A binder for this cupin domain-containing protein faces a chemically mixed site, built from loops and neighbouring strands. Aromatic rings, which favor burial, lie among charged groups and backbone amides, which need water or a polar partner. The problem is to satisfy both with a helical minibinder of 71 residues.

Target sequence: MSEQALTHTFARDRQRGIPNSDLPFLLWKNRLPEDARAGEAACRLFERNGWTGTWVYTVFPFWHFHTKGHEVLACVSGHAVIGFGGDSGITAKIEVGDVCIVPAGVGHKRISASTDFRMAGGYPPGQDGDINHPGDLADHVIEDALAQVALPTTDPVTGEAWTAWLR

Starting binder sequence: MSKKKARKKLRRLKEEIKEMVKIALESREPSEEEKEFFKELMKRLESFKGEDGFTERKLKKIYKYLSKLFR

Predicted starting complex, target first:
């Protein structure tokens, strides 16, 4: 299991209207324990580690972002190509066992996926995956909401204290 | 919200529903019964010209249901 995430920080995408974040997007390849590589099991893992509002779904096929929560995403079936950070961001190939942390504000979009693609997700306590389209909210509304999103306190996979965004 | 912005959001909602239905029909997640419903829904969405074939309320209910499959 890799201890080091691949990281990317995305500047605001003004052309598309995606705020992004100074906090980095994190991607661990093959990080889920083997016994957590199913939707229900992944959700129970996140919940055991203090993350809430868990779900098993896929990713929307259009750019969106959350202003009220940071999000864990883990692939539990199939594979996908997902865009992060808007047009100037990255695309990532996501496979079973991969775990992402998507900071509040970071745009994401399903580009393609296998027919059996499935992810599990969740949020730190008191946070949620409010769905925002680029351009719908005024910038100051977005900025105010993002400023109120607390850092996670625990790692959703290991349960250890959250240190990934500490400098 | 202005009338122009409301019409734009309604059109976007229809297009997003169509795209979500296409993905759902290609996925293993929905049951076969749900896929039959989605096929009929797509047929109706594609055959109606203009924005008046579905009320905003009905489209929002459909969107909320489909959103259980997406994040």
């Amino acid at each position: 299991m890799s201890e080091q995430a691949l990281t990317h920080t995305f500047a605001r995408d003004r052309q598309r209207g995606i705020p992004n974040s100074d906090l980095p997007f994190l991607l661990w390849k093959n990080r889920l324990p083997e016994d957590a590589r199913a939707g229900e099991a992944a959700c129970r893992l996140f919940e055991r580690n203090g993350w809430t509002g868990t779900w098993v779904y896929t990713v929307f096929p259009f750019w969106h972002f959350h202003t009220k929560g940071h999000e864990v995403l883990a692939c539990v079936s199939g594979h996908a190509v997902i865009g992060f950070g808007g047009d100037s961001g990255i695309t990532a190939k996501i496979e079973v066992g991969d775990v992402c942390i998507v900071p509040a504000g970071v745009g994401h979009k399903r580009i393609s996926a296998s027919t059996d693609f499935r992810m599990a997700g969740g949020y730190p306590p008191g946070q949620d995956g409010d769905i925002n389209h680029p351009g719908d909210l005024a910038d100051h509304v977005i900025e105010d909401a993002l400023a109120q999103v607390a850092l996670p306190t625990t790692d959703p996979v290991t349960g250890e204290a959250w240190t990934a965004w500490l400098r | 919200m202005s009338k122009k912005k409301a019409r734009k959001k309604l059109r976007r909602l229809k297009e997003e529903i169509k795209e979500m239905v296409k993905i759902a029909l290609e996925s293993r997640e929905p049951s076969e019964e749900e896929k039959e419903f989605f096929k009929e829904l797509m047929k109706r969405l594609e055959s109606f010209k203009g924005e008046d074939g579905f009320t905003e309320r009905k489209l929002k209910k459909i969107y909320k249901y489909l959103s259980k499959l997406f994040r």

All structures here are predicted, and every verdict on binding is computed from their interfaces rather than measured. The starting binder has no reliably predicted placement on the target. Each design makes substitutions in the best binder so far, called the working design.

## Design 1: position 27

S27D is predicted to weaken affinity for the target. It puts a negative charge in the loop after the binder's first helix. Neither version docks convincingly, so contacts cannot explain the difference, and the starting binder stays.

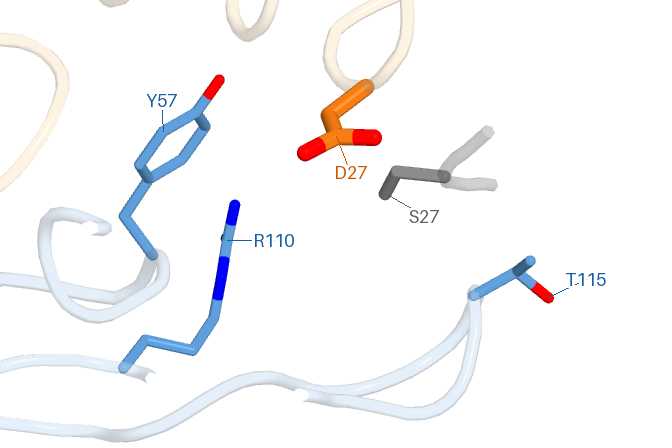
S27D near the target's Tyr57, Arg110 and Thr115, with the old side chain gray, the new one orange and target residues blue. Only one of the repeated predictions is pictured each time, with dashes for its possible hydrogen bonds; the discussion ignores those that don't recur across predictions.

## Design 2: positions 28 and 69

Predicted binding after R28P and L69Y is better than that of the working design. A defined complex now emerges: the binder's loop residue Pro28 rests against the target's Arg118, and Tyr69, in the third helix, grazes the target's Tyr57 and Thr58. Proline may stiffen the loop while removing a positive charge near Arg118, but the two effects cannot be separated from that of tyrosine. Both substitutions are carried forward.

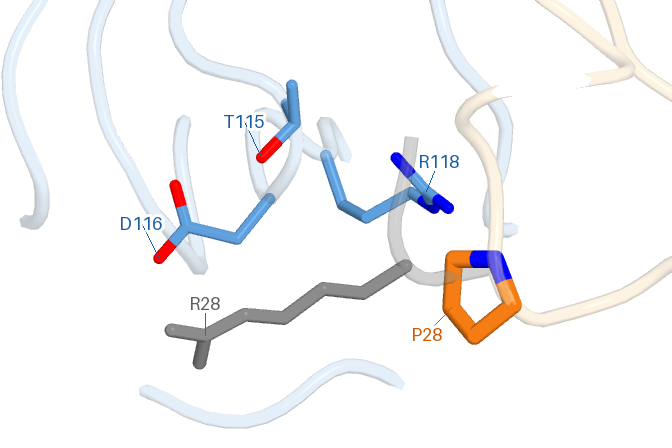
R28P with the target's Thr115, Asp116 and Arg118.

## Design 3: position 69

Introduced into this binder, Y69F is a neutral change for predicted binding. Phenylalanine brushes the target's Tyr57 and Thr58 just as tyrosine does, which suggests that the hydroxyl contributes little. Tyr69 stays.

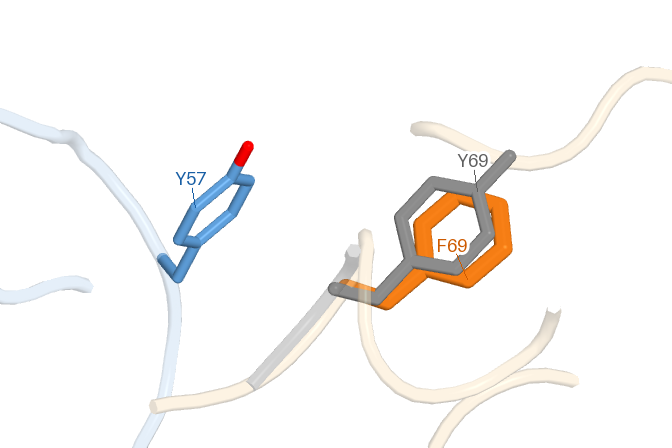
Y69F beside the target's Tyr57.

## Design 4: position 70

F70W sharply weakens predicted affinity. In the binder's C-terminal loop, Phe70 nestles against the target's Thr58, Phe60 and Pro61; with tryptophan, no dependable complex is found. The larger indole probably does not fit the space that the phenyl ring occupies, and Phe70 is kept.

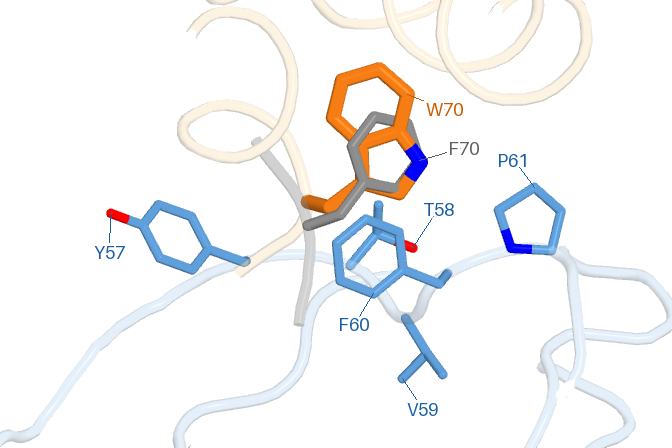
F70W overlaid on the working design's pose, with target residues Tyr57 through Pro61.

## Design 5: positions 68 and 71

With K68I and R71L, modelled binding is worse than that of the working design. Ile68 adds only a glancing touch on the target's Trp55 to the one lysine makes on Tyr57. The binder's terminal Arg71 lies against both these rings and forms backbone hydrogen bonds with the backbone of target Thr58 and Phe60. Leu71 keeps those bonds and gains one to His64, but trades the rings for the target's Leu73 and Met119.

Binder Glu26 and Pro28 also lose touch with target Thr115 and Arg118, respectively. The new nonpolar contacts apparently fail to repay the losses, and neither substitution is kept.

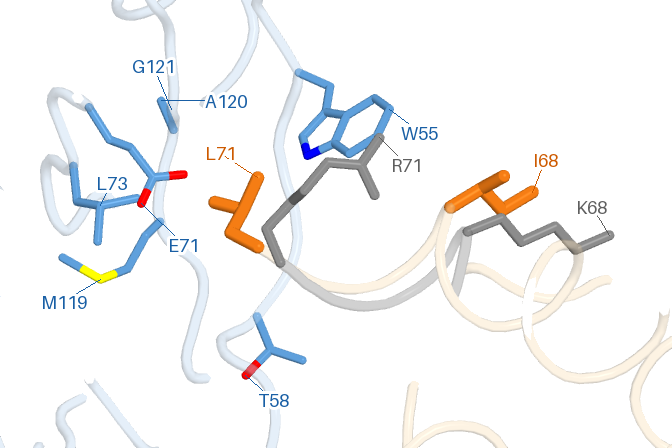
R71L and K68I with target residues including Trp55, Thr58, Leu73 and Met119.

## Design 6: positions 9, 19 and 63

Together, K9H, E19W and Y63I are a major setback for predicted binding. In the binder's first helix, Lys9 forms a salt bridge with the target's Asp136 and Glu19 leans on its Pro61; in the third helix, Tyr63 meets the target's Phe62 and His133. The variant has no trustworthy placement. Lost charge, added bulk or the missing ring could each be responsible, and all are dropped.

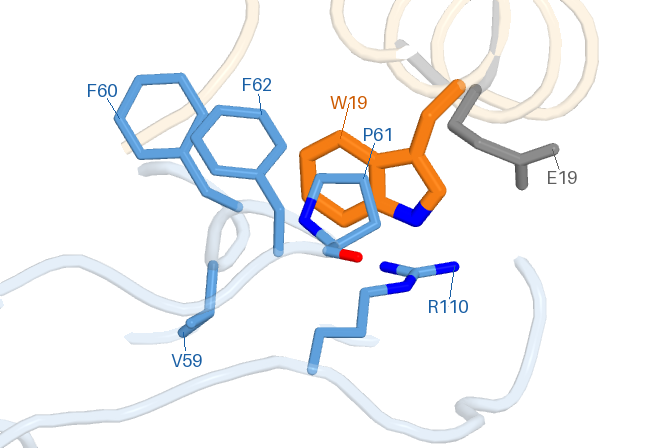
E19W overlaid on the working design's pose, with target residues Val59 through Phe62 and Arg110.

## Design 7: position 70

F70M is expected to weaken affinity. Methionine still reaches the target's Thr58 and Phe60 but misses Pro61. The contacts of binder Met20 with Pro61 and binder Glu26 with target Thr115 also disappear. Taken with the tryptophan result, this suggests that shape matters here as well as hydrophobicity: a flexible chain is an incomplete replacement for the phenyl ring. Phe70 stays.

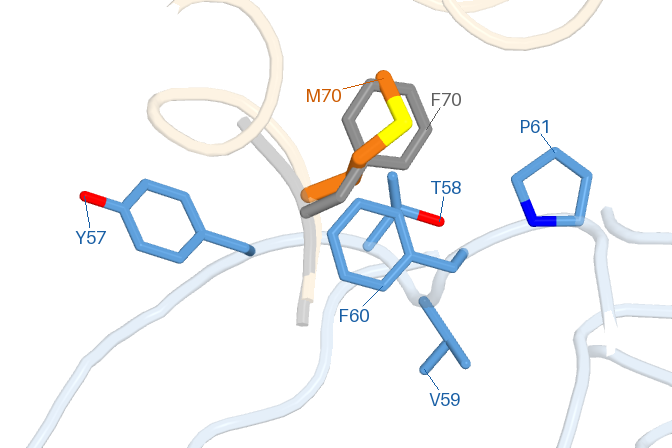
F70M with target residues Tyr57 through Pro61.

## Design 8: positions 19 and 67

Computed binding after E19S and S67D falls below that of the working design. The binder's Glu19 and Ser67 touch the target's Pro61 and Phe60, respectively, whereas the variant's position is uncertain. Serine may be too short to reach the proline, or aspartate costly to strip of water beside a phenyl ring. Neither is adopted.

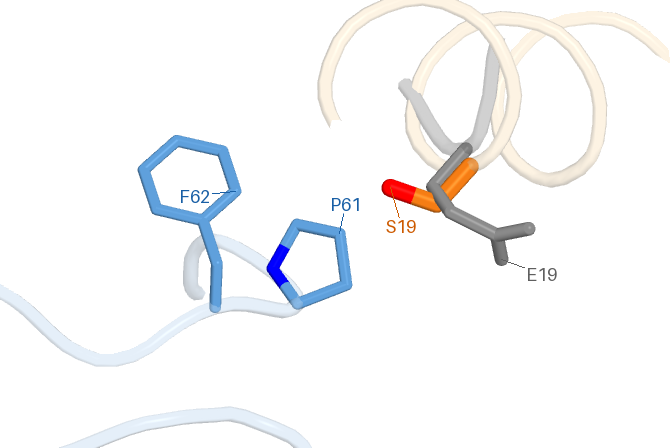
E19S with the target's Pro61 and Phe62.

## Design 9: positions 12, 16 and 69

R12A, E16A and Y69L are a large setback for modelled binding. Binder Arg12 lies along the target's His133 and pairs with its Asp136, while binder Glu16 contacts Phe62 and hydrogen-bonds to His133. Alanine can supply neither polar interaction, and no convincing complex remains. However, leucine also reverses an earlier substitution, so the alanines cannot take all the blame. The working design is unchanged.

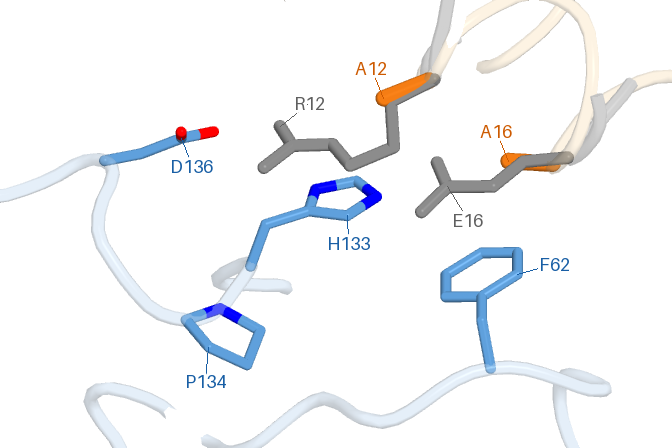
R12A and E16A overlaid on the working design's pose, with the target's Phe62, His133, Pro134 and Asp136.

## Design 10: position 63

Y63W improves predicted affinity. Binder Tyr63 contacts the target's Phe62 and His133; tryptophan retains both and extends to Phe60. The broader indole plausibly buries more of this aromatic patch, which seems to have room that position 70 lacks. Trp63 enters the working design.

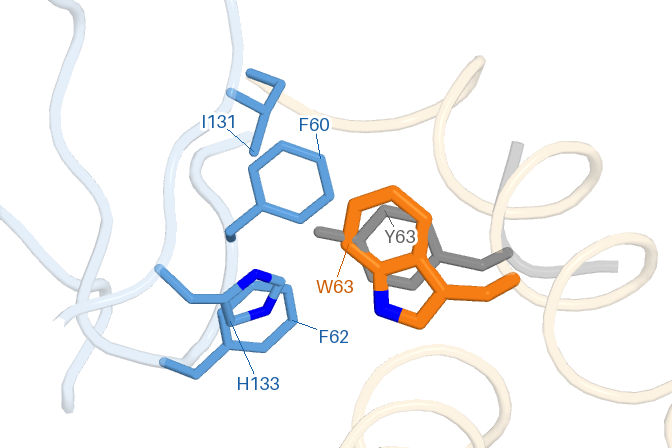
Y63W with the target's Phe60, Phe62, Ile131 and His133.

## Design 11: positions 16, 23 and 69

After E16L, I23L and Y69P, predicted binding is far worse than that of the working design, and the docking is unreliable. Leu16 cannot make glutamate's hydrogen bond to the target's His133. Leu23 reshapes a side chain that fits against target Pro61 and Arg110. Pro69 removes the ring near target Tyr57 and may distort the end of the binder's third helix. Any of these could matter, and none is retained.

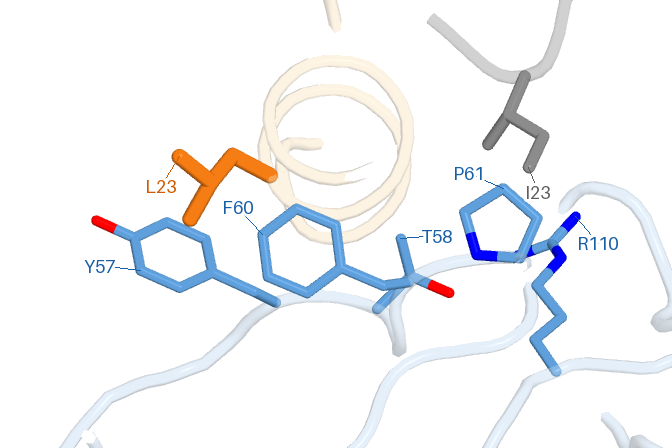
I23L overlaid on the working design's pose, with target residues including Tyr57, Pro61 and Arg110.

## Design 12: positions 19 and 71

The pair E19L and R71H is an improvement for predicted binding. Leu19, like glutamate, sits against the target's Pro61. His71 gives up arginine's contact with target Tyr57, but keeps Trp55 and the backbone bonds to Thr58 and Phe60, and adds a backbone hydrogen bond to His64.

The binder's Glu29 and Tyr69 now settle against Tyr57, although its Glu26 leaves Thr115 and its Trp63 leaves His133. Leu71 also bonds to His64 in design 5, so that bond alone is an unlikely explanation; keeping Trp55 covered may matter. Both substitutions are carried forward.

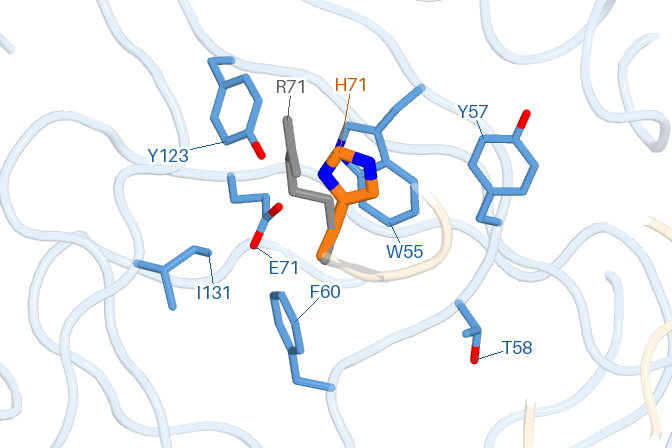
R71H with target residues including Trp55, Tyr57, Thr58 and Phe60.

## Design 13: positions 19 and 29

L19F with E29K greatly weakens predicted affinity, leaving no credible placement. Binder Glu29 touches the target's Tyr57 and forms a salt bridge with its Arg118, which lysine would be expected to repel. Phenylalanine may also crowd the target's Pro61, where leucine fits. Both are discarded.

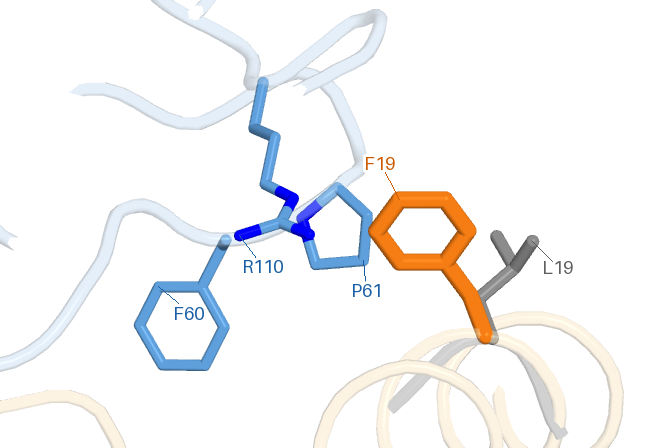
L19F overlaid on the working design's pose, with the target's Phe60, Pro61 and Arg110.

## Design 14: positions 16, 67 and 70

Modelled binding after E16L, S67I and F70Y is much worse than that of the working design, and the complex is no longer well defined. Leu16 again forfeits the hydrogen bond to target His133. Isoleucine adds bulk where Ser67 meets target Phe60, and tyrosine adds a hydroxyl where Phe70 fits against target Thr58 through Pro61. Crowding is plausible, but no single cause is isolated, and none of the changes is kept.

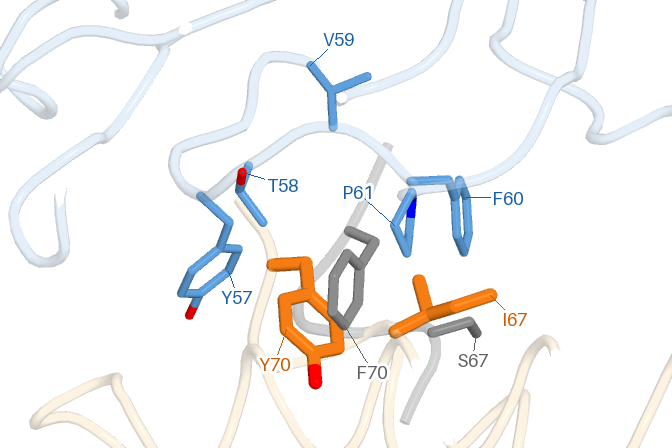
F70Y and S67I overlaid on the working design's pose, with target residues Tyr57 through Pro61.

## Design 15: positions 19 and 39

L19E and K39R amount to a neutral change for predicted binding. Glutamate preserves leucine's contact with the target's Pro61, and position 39, in the binder's second helix, has no persistent target contact with either side chain. This hints that the gain in design 12 owes more to His71 than to Leu19. The working design stands.

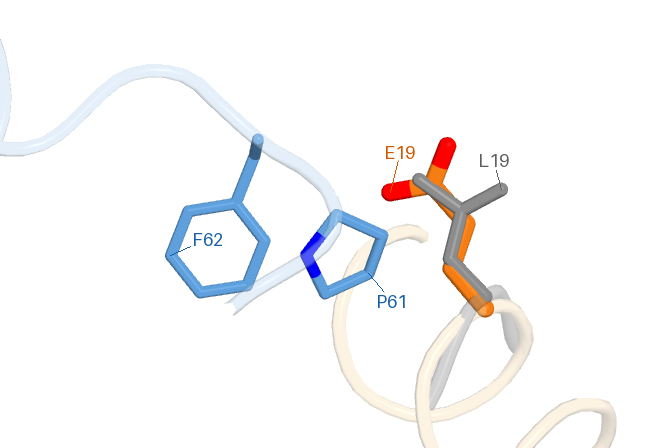
L19E with the target's Pro61 and Phe62.

## Design 16: positions 24, 27 and 37

A24L, S27D and F37E are predicted to improve affinity. None of the original side chains engages the target consistently. Now Leu24, in the first helix, skims the target's Tyr57, while Asp27 lies against that residue, hydrogen-bonds to it and takes over the salt bridge to target Arg118 from binder Glu29. Glu37, in the second helix, makes no lasting contact.

Asp27 offers the clearest chemical explanation, though it is not isolated here. The same substitution fares worse in design 1, so its value probably depends on the rest of the binder holding it in place. All three are kept.

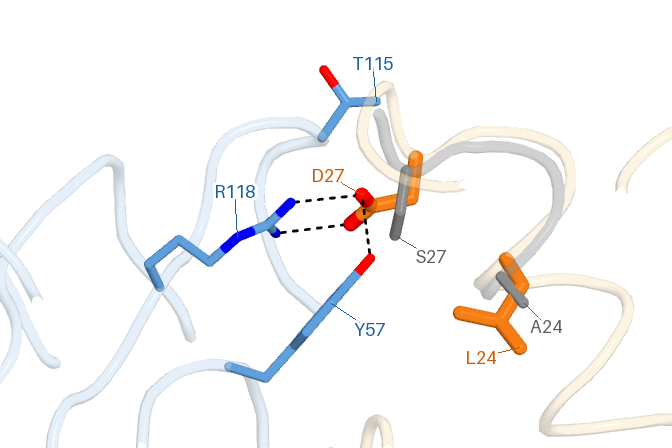
S27D and A24L with the target's Tyr57, Thr115 and Arg118.

## What the target asks of a binder

Design 16 is the best overall, with a confidently modelled interface and far better predicted binding than the start. It carries E19L, A24L, S27D, R28P, F37E, Y63W, L69Y and R71H.

Final binder sequence: MSKKKARKKLRRLKEEIKLMVKILLEDPEPSEEEKEEFKELMKRLESFKGEDGFTERKLKKIWKYLSKYFH

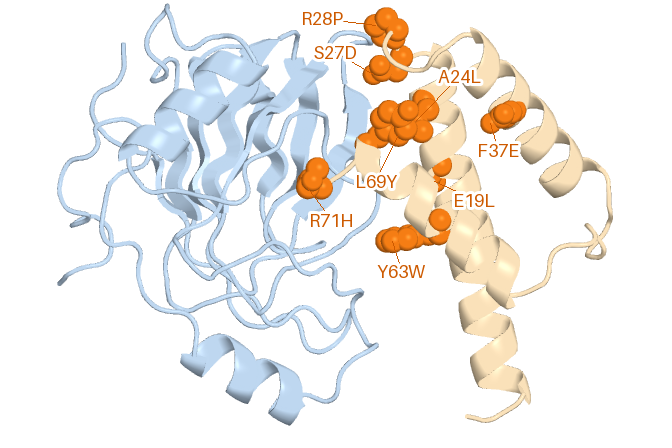
The final complex, with the target pale blue, the binder pale orange and side chains that differ from the start as orange spheres.

The predictions favor close nonpolar coverage of the target's Phe60, Pro61 and Phe62. The best-supported binder choices are a broad tryptophan at 63 and phenylalanine at 70, joined by Met20, Ile23 and a small Ser67. Position 19 appears to accept leucine or glutamate, and position 69 tyrosine or phenylalanine. At the terminus, they favor His71 against target Trp55, with the binder's backbone bonding to target Thr58, Phe60 and His64.

Around this core, the favored design has complementary polar groups: binder Arg12 for target Asp136, Glu16 for His133, and Asp27 for Tyr57 and Arg118. The predictions argue against tryptophan or methionine at 70. Less directly, since these changes come in combinations, they discourage removing the polar side chains at 12 and 16, placing large rings at 19, adding bulk or charge at 67, and bringing positive charge near the target's Arg118.